Editing a minibinder against a response regulator receiver protein

This site asks a binder to cover greasy isoleucine and methionine side chains while accommodating the acidic groups beside them, which are costly to strip of water without a polar partner. The surface is formed mainly by a helix and a neighbouring loop of the target, a response regulator receiver protein from Sphingomonadaceae. Nothing here is measured: all structures and effects on binding are computed predictions.

Target sequence: MLGEHMPGVRQTPSNRSSDELVGRLLYVEDNAQIAEITCMMMEDMGLEITQAASAEEALLIAGDGELQFDMVLTDVVMPGLSGVQLARRLNRRWPDLPIVLVSGFSDELAAGYGAQYELLRKPFTRGALLGTLQRHLDGEFYQTV

Starting binder, 63 residues: MIRYASASELRGMSAEELYRYLYELIAGEKDPEERNARIEEFMSAFQKIRRERRERKERRRRQ

Predicted starting complex, target first:
Amino acid sequence: MLGEHMPGVRQTPSNRSSDELVGRLLYVEDNAQIAEITCMMMEDMGLEITQAASAEEALLIAGDGELQFDMVLTDVVMPGLSGVQLARRLNRRWPDLPIVLVSGFSDELAAGYGAQYELLRKPFTRGALLGTLQRHLDGEFYQTV
Amino acid sequence: MIRYASASELRGMSAEELYRYLYELIAGEKDPEERNARIEEFMSAFQKIRRERRERKERRRRQ
Repeated sequence: MLGEHMPGVRQTPSNRSSDELVGRLLYVEDNAQIAEITCMMMEDMGLEITQAASAEEALLIAGDGELQFDMVLTDVVMPGLSGVQLARRLNRRWPDLPIVLVSGFSDELAAGYGAQYELLRKPFTRGALLGTLQRHLDGEFYQTV
Repeated sequence: MIRYASASELRGMSAEELYRYLYELIAGEKDPEERNARIEEFMSAFQKIRRERRERKERRRRQ
């Protein structure tokens, strides 16, 4: 069925640079060590990452002006405001801003918000992270040229 | 029971493998002193890995 899409051109490895994604992402994670590694993963995909250690810091960074981000990735459970509370405040200001919640198995409240926000379970694979981010970033994700 | 990676094993890991290792260490090690010591050891190795990846990416830009 699809066999004719790739006839003998398997050897066209026009190895483009590693930029799989383009965009500006606000990443909210209170564990500094997890944040550093996750940022490296997303930067390797081509994203510009702005990091916040709390929902309160994320709100300060986002501010009142023009939207500086193409999407948000935030943990649900954090000291202070939760990721859900953050998401609602951001979407009140920017209704079309994509926001993805990161949740663990024990976050039953996050599971109840799955109809409103996409959930990404942690720990996640690189593929799951990439696929989630691709769905929310603007335009076509394929940059074949 | 946590399996601890050697420095050599950590340097051979992908970003995803490093992420999962750290996540399992934080979530799985019950002894706070052992957990903190292993996190410090991991972060020391990770900082070198991140630096090397940044330098490699810069060299590729010049090709």

The binder presents its second and third helices to the site. Every edit is made to the binder, and each trial is compared with the parent sequence, meaning the best design so far.

Trial 1. Binder Met43 touches target Gln33, Arg50 pairs with target Glu36 and Glu43 and lies against Met40, and Lys57 grazes target Glu43. Methionine 43 to lysine, arginine 50 to valine and lysine 57 to tyrosine: a worse predicted binder. Lys43 still meets target Gln33, Val50 reaches only target Glu36, and Tyr57 has no steady partner. The lost salt bridges are a plausible cost, and the parent sequence stays.

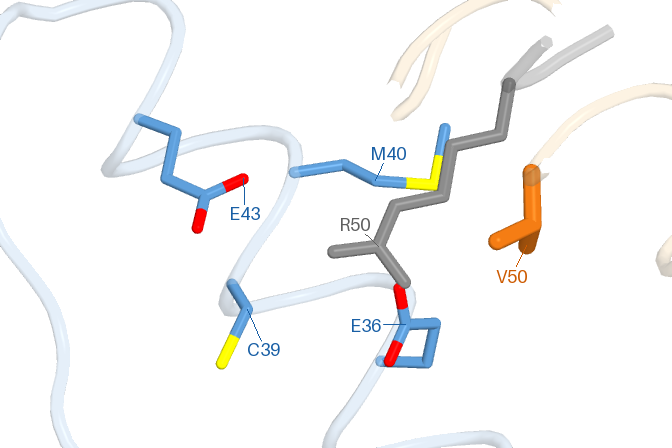
Arginine 50 to valine, with the old side chain gray, the new one orange, and target Glu36, Met40 and Glu43 blue. Only one of the repeated predictions is pictured each time, with dashes for its possible hydrogen bonds; a bond that most other predictions lack is treated as absent in the text.

Trial 2. The edits are tyrosine 19 to glycine and glutamine 47 to methionine. Tyr19 rests on target Ile37, Met41, Pro123 and Phe124, while Gln47 hydrogen-bonds to target Glu36. The predicted outcome is a steep decline in binding. No reliable pose emerges. Glycine removes a ring spanning the target's helix and loop, and may also loosen the binder's own helix.

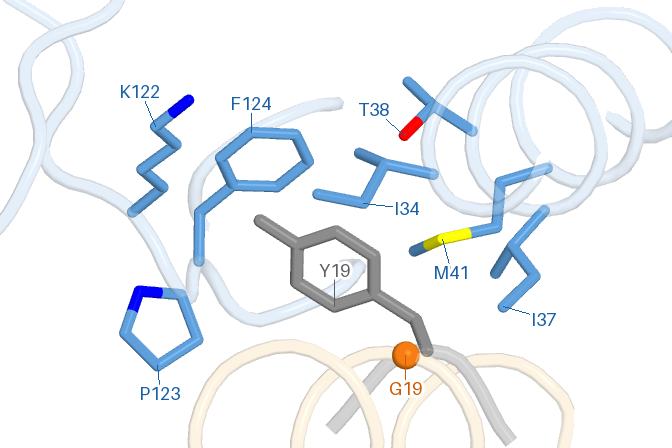
Tyrosine 19 to glycine, beside target Ile37, Met41, Pro123 and Phe124.

Trial 3. Binder Tyr23 covers target Ile34, Lys122 and Pro123, and Arg50 pairs with the target's glutamates. If tyrosine 23 goes to leucine and arginine 50 to glutamate, binding is expected to be far worse. The binder cannot be placed with confidence, so charge repulsion at 50 and the missing ring at 23 are only suspects.

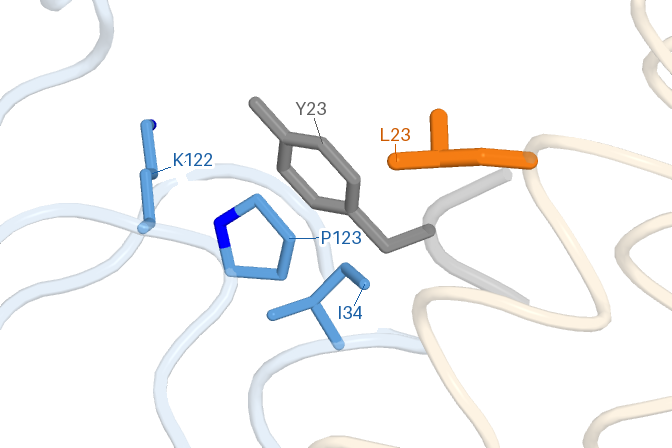
Tyrosine 23 to leucine, overlaid on the parent's pose, with target Ile34, Lys122 and Pro123.

Trial 4. Binder Leu18 brushes target Ile37 and Met40, Phe46 presses on both and on Glu36, and Tyr23 sits as before. Leucine 18 to proline, tyrosine 23 to phenylalanine and phenylalanine 46 to leucine: a far worse predicted binder. The pose is uncertain. Proline may disrupt the second helix, which leaves the milder substitutions hard to judge.

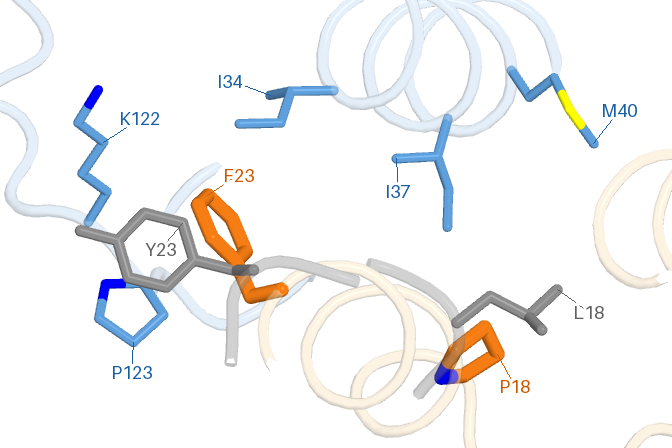
Tyrosine 23 to phenylalanine and leucine 18 to proline, near target Ile34, Ile37, Met40 and Pro123.

Trial 5. Alanine 15 goes to arginine, phenylalanine 46 to methionine and arginine 60 to histidine. Ala15 touches target Met41, Phe46 covers the target helix, and Arg60 has no lasting contact. The computed outcome is a large decline. Arg15 reaches target Met40 and Met41 and forms a salt bridge with Asp44, but Met46 keeps only target Met40, and His60 stays free. Losing the ring may outweigh the new charge pair.

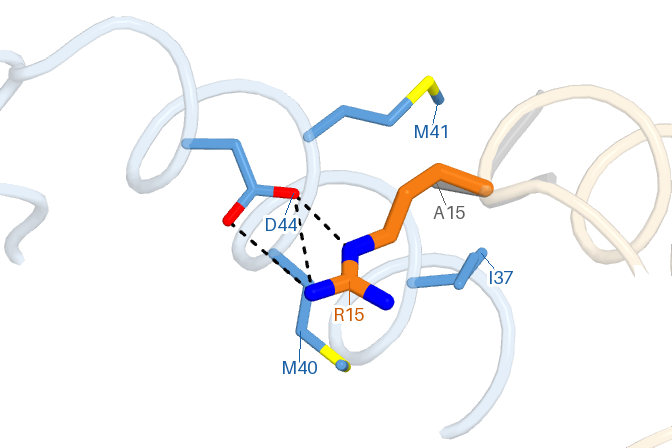
Alanine 15 to arginine, with target Met40, Met41 and Asp44.

Trial 6. Binder Tyr23 and Ile26 share target Ile34, while Arg20 has no steady partner. If arginine 20 goes to asparagine, tyrosine 23 to threonine and isoleucine 26 to valine, predicted binding is much worse. None of the replacements holds a target contact, probably because the side chains at 23 and 26 are now too short.

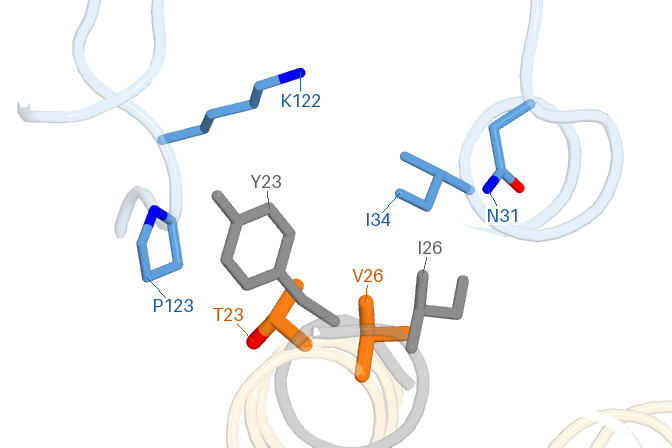
Tyrosine 23 to threonine and isoleucine 26 to valine, facing target Ile34, Lys122 and Pro123.

Trial 7. The parent sequence is still the starting one, with Ala15 against target Met41 and Ala27 making no steady contact. Alanine 15 to serine and alanine 27 to glutamate: a better predicted binder. Ser15 keeps the same partner and Glu27 finds none, so the contacts do not explain the gain. Both edits carry forward.

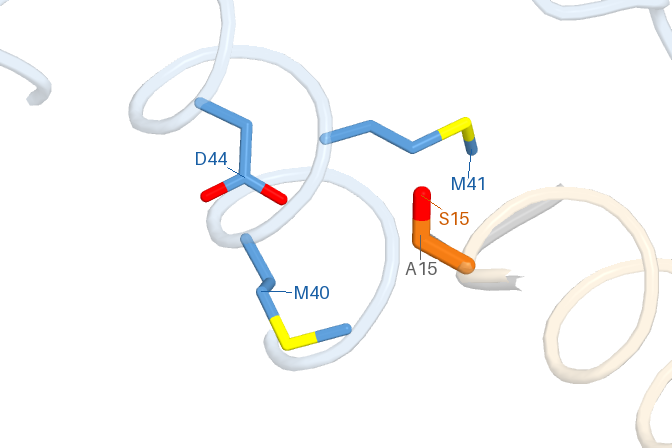
Alanine 15 to serine, near target Met40, Met41 and Asp44.

Trial 8. The edits are phenylalanine 42 to leucine and arginine 50 to methionine. Phe42 touches target Ile37, and Arg50 engages target Met40 and Glu43. The outcome for modelled binding is a sharp decline. Leu42 loses contact, while Met50 lies along target Glu36, Ile37 and Met40 with no charge to offer. New salt bridges from binder Arg54 and Lys57 apparently cannot compensate.

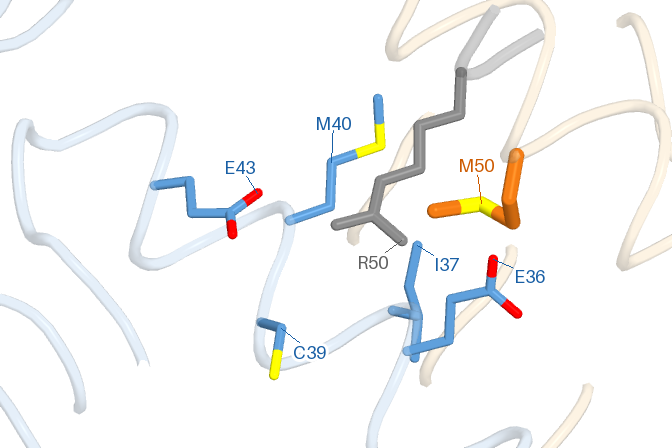
Arginine 50 to methionine, with target Glu36, Ile37, Met40 and Glu43.

Trial 9. Binder Gln47 hydrogen-bonds to target Glu36, and Lys48 has no stable contact. If glutamine 47 goes to arginine and lysine 48 to glutamate, the design is predicted to bind better. Arg47 forms a salt bridge with target Glu36, binder Arg54 gains one with target Glu43, and Glu48 stays unengaged. Better charge matching is the likely reason, and both edits join the parent sequence.

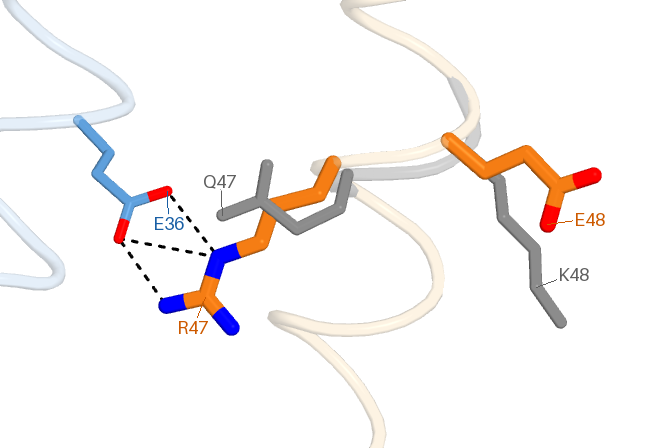
Glutamine 47 to arginine and lysine 48 to glutamate, with target Glu36.

Trial 10. Binder Leu22 sits on target Gln33, Ile34 and Ile37, and Ile39 also touches that glutamine. Leucine 22 to methionine and isoleucine 39 to leucine: a worse binder in the prediction. Met22 keeps the same partners, but the pose shifts, and binder Leu39 and Ile26 lose their contacts. Shape may matter even when hydrophobic character is preserved.

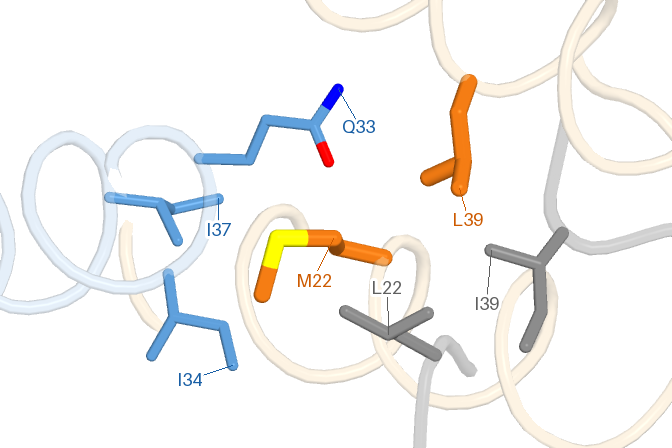
Leucine 22 to methionine and isoleucine 39 to leucine, by target Gln33, Ile34 and Ile37.

Trial 11. Tyrosine 19 goes to glutamate and tyrosine 23 to leucine. In this parent, Tyr19 supplements its packing with a hydrogen bond to the backbone of target Phe124, and Tyr23 touches target Ile34 and Pro123. The predicted outcome is a large decline. There is no trustworthy pose, but a carboxylate probably suits this nonpolar patch poorly.

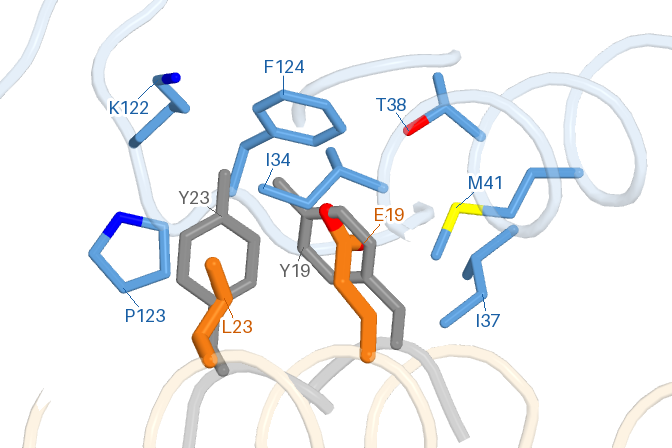
Tyrosine 19 to glutamate and tyrosine 23 to leucine, with target Ile34, Ile37, Met41, Pro123 and Phe124.

Trial 12. Binder Leu22 contacts target Gln33, Ile34 and Ile37, Ile26 meets target Ile34, and Arg50 engages target Met40 and Glu43. If leucine 22 goes to tyrosine, isoleucine 26 to lysine and arginine 50 to tyrosine, computed binding improves. Tyr22 retains the packing and hydrogen-bonds to target Gln33, Tyr50 rests on target Met40 and hydrogen-bonds to Glu43, and Lys26 only skims target Ile34. Binder Ser15 also gains a hydrogen bond to target Asp44. A ring tipped with a hydroxyl plausibly suits this mixed surface, though no edit is isolated. All three are kept.

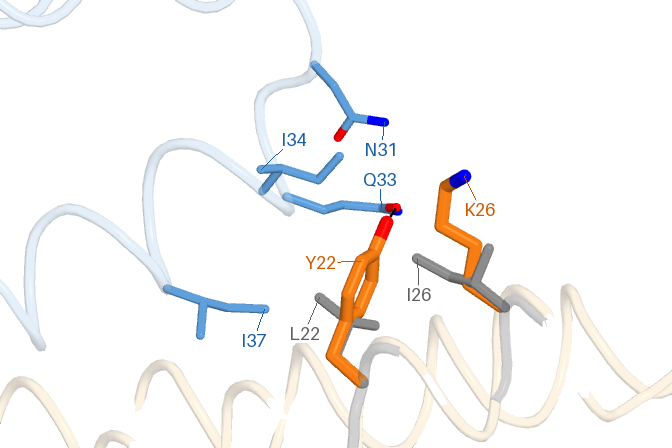
Leucine 22 to tyrosine and isoleucine 26 to lysine, with the old binder overlaid on the new pose, near target Gln33, Ile34 and Ile37.

Trial 13. Binder Tyr50 holds target Met40 and Glu43, while Lys57 grazes target Glu43 and Asp44. Tyrosine 50 to arginine and lysine 57 to arginine: a worse predicted binder. Arg50 touches target Cys39 and Met40, pairs with Glu43 and hydrogen-bonds to Gln51, and Arg57 pairs with target Asp44. These contacts do not explain the decline, though exposed salt bridges often repay little of their desolvation cost.

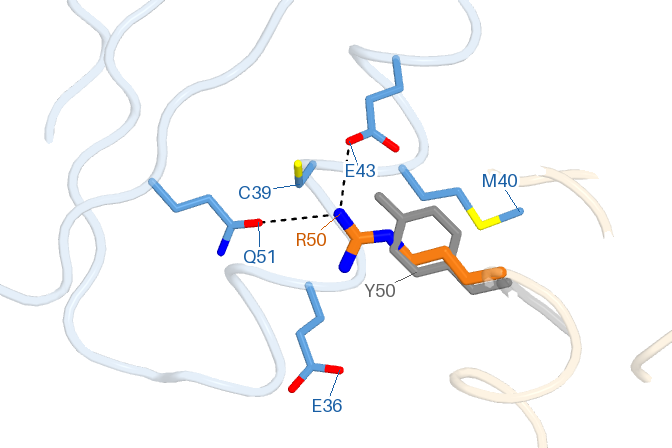
Tyrosine 50 to arginine, among target Cys39, Met40, Glu43 and Gln51.

Trial 14. The edits are tyrosine 19 to isoleucine and glutamate 27 to glutamine. Tyr19 spans the target's helix and loop, whereas Glu27 has no steady partner. Predicted binding falls steeply. Ile19 retains only target Met41, Gln27 stays free, and binder Ser15 loses its contacts. Hydrophobicity alone seems insufficient at 19.

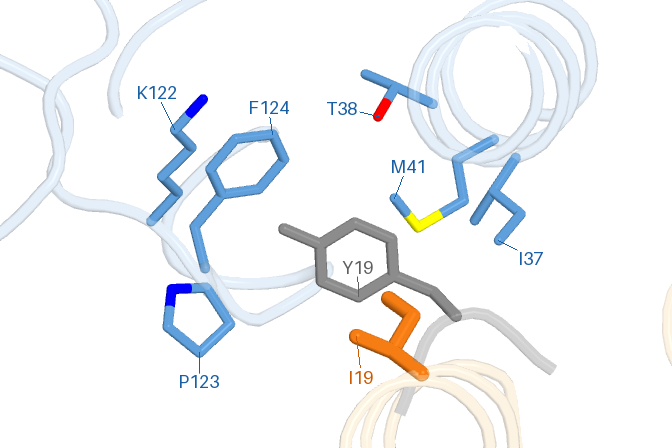
Tyrosine 19 to isoleucine, beside target Ile37, Met41, Pro123 and Phe124.

Trial 15. Binder Tyr22 covers target Gln33, Ile34 and Ile37, and Tyr23 leans on target Pro123. If tyrosine 22 goes to lysine and tyrosine 23 to glutamine, binding is expected to be far worse. The binder adopts a different pose, with Lys22 at target Leu60 and Asp64 and Gln23 unengaged. The rings probably help fix its position.

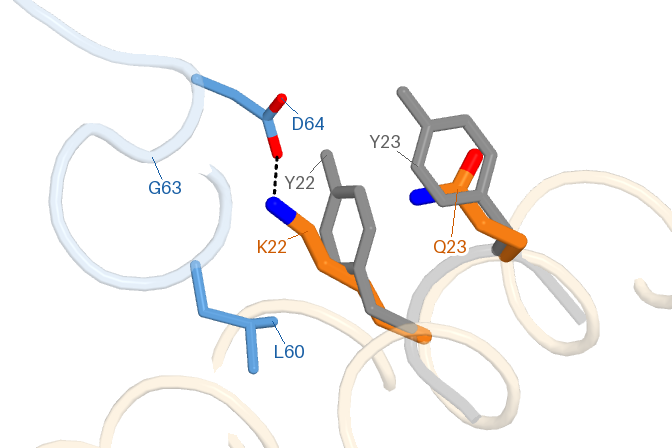
Tyrosine 22 to lysine and tyrosine 23 to glutamine, with the old binder overlaid on the new pose, near target Leu60 and Asp64.

Trial 16. Binder Leu18 touches target Met40, and Glu27 remains unpaired. Leucine 18 to isoleucine and glutamate 27 to serine: a worse modelled binder. Ser27 has no partner, and although Ile18 keeps target Met40, binder Ser15 and Arg53 lose it. Both replacements favor helices less, which may contribute.

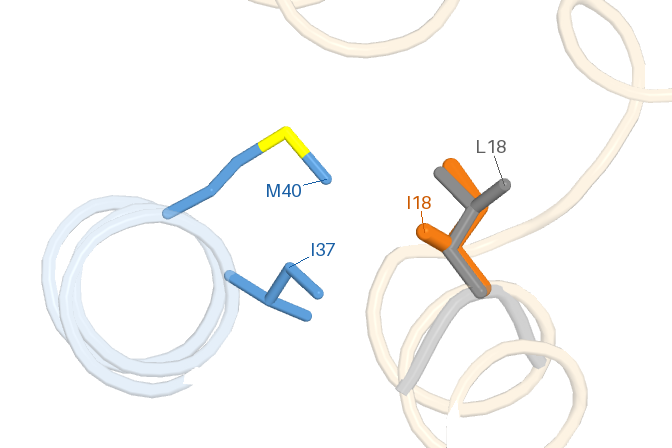
Leucine 18 to isoleucine, with target Ile37 and Met40.

Trial 17. Tyrosine 23 goes to glutamine and phenylalanine 46 to methionine. Tyr23 contacts target Pro123, and Phe46 covers target Glu36, Ile37 and Met40. The predicted outcome is a large decline. The pose shifts, Gln23 only brushes target Ile34 and Pro123, and Met46 again keeps just target Met40. Flexible chains appear to be poor substitutes for these rings.

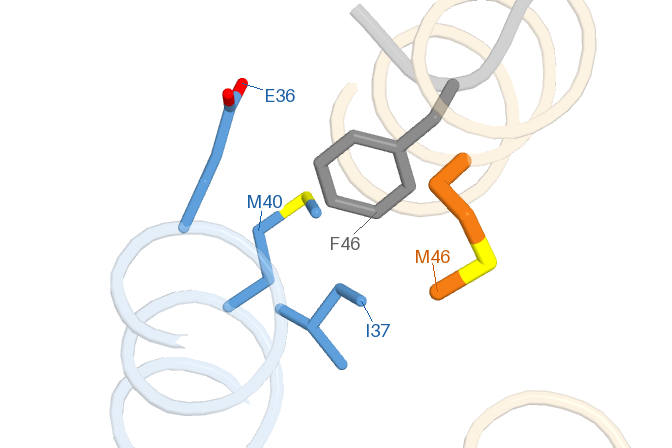
Phenylalanine 46 to methionine, facing target Glu36, Ile37 and Met40.

The best design comes from trial 12 and is predicted to bind far better than the start, with a confidently modelled interface. It carries Ser15, Tyr22, Lys26, Glu27, Arg47, Glu48 and Tyr50.

Final sequence: MIRYASASELRGMSSEELYRYYYELKEGEKDPEERNARIEEFMSAFREIYRERRERKERRRRQ

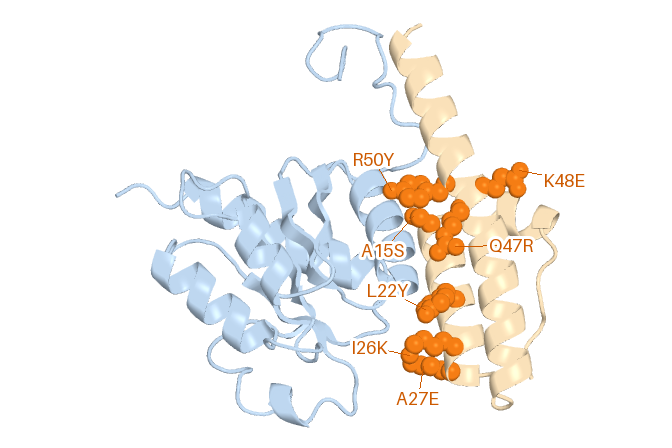
The final complex, with the target pale blue, the binder pale orange and side chains that differ from the start as orange spheres.

The predictions favor an aromatic face on the binder: Tyr19 reaching from target Ile37 and Met41 to the Phe124 backbone, Tyr23 on target Pro123, and Phe42 and Phe46 over the target helix. Around it, they favor side chains that both pack and hydrogen-bond, with Tyr22 at target Gln33, Tyr50 at target Glu43 and a small Ser15 at target Asp44, plus a positive Arg47 opposite target Glu36. Because the edits come in groups, each preference is an inference. The predictions argue against replacing those rings with small or flexible side chains, putting proline in the second helix, placing acids at 19 or 50, and trading aromatic packing for extra salt bridges.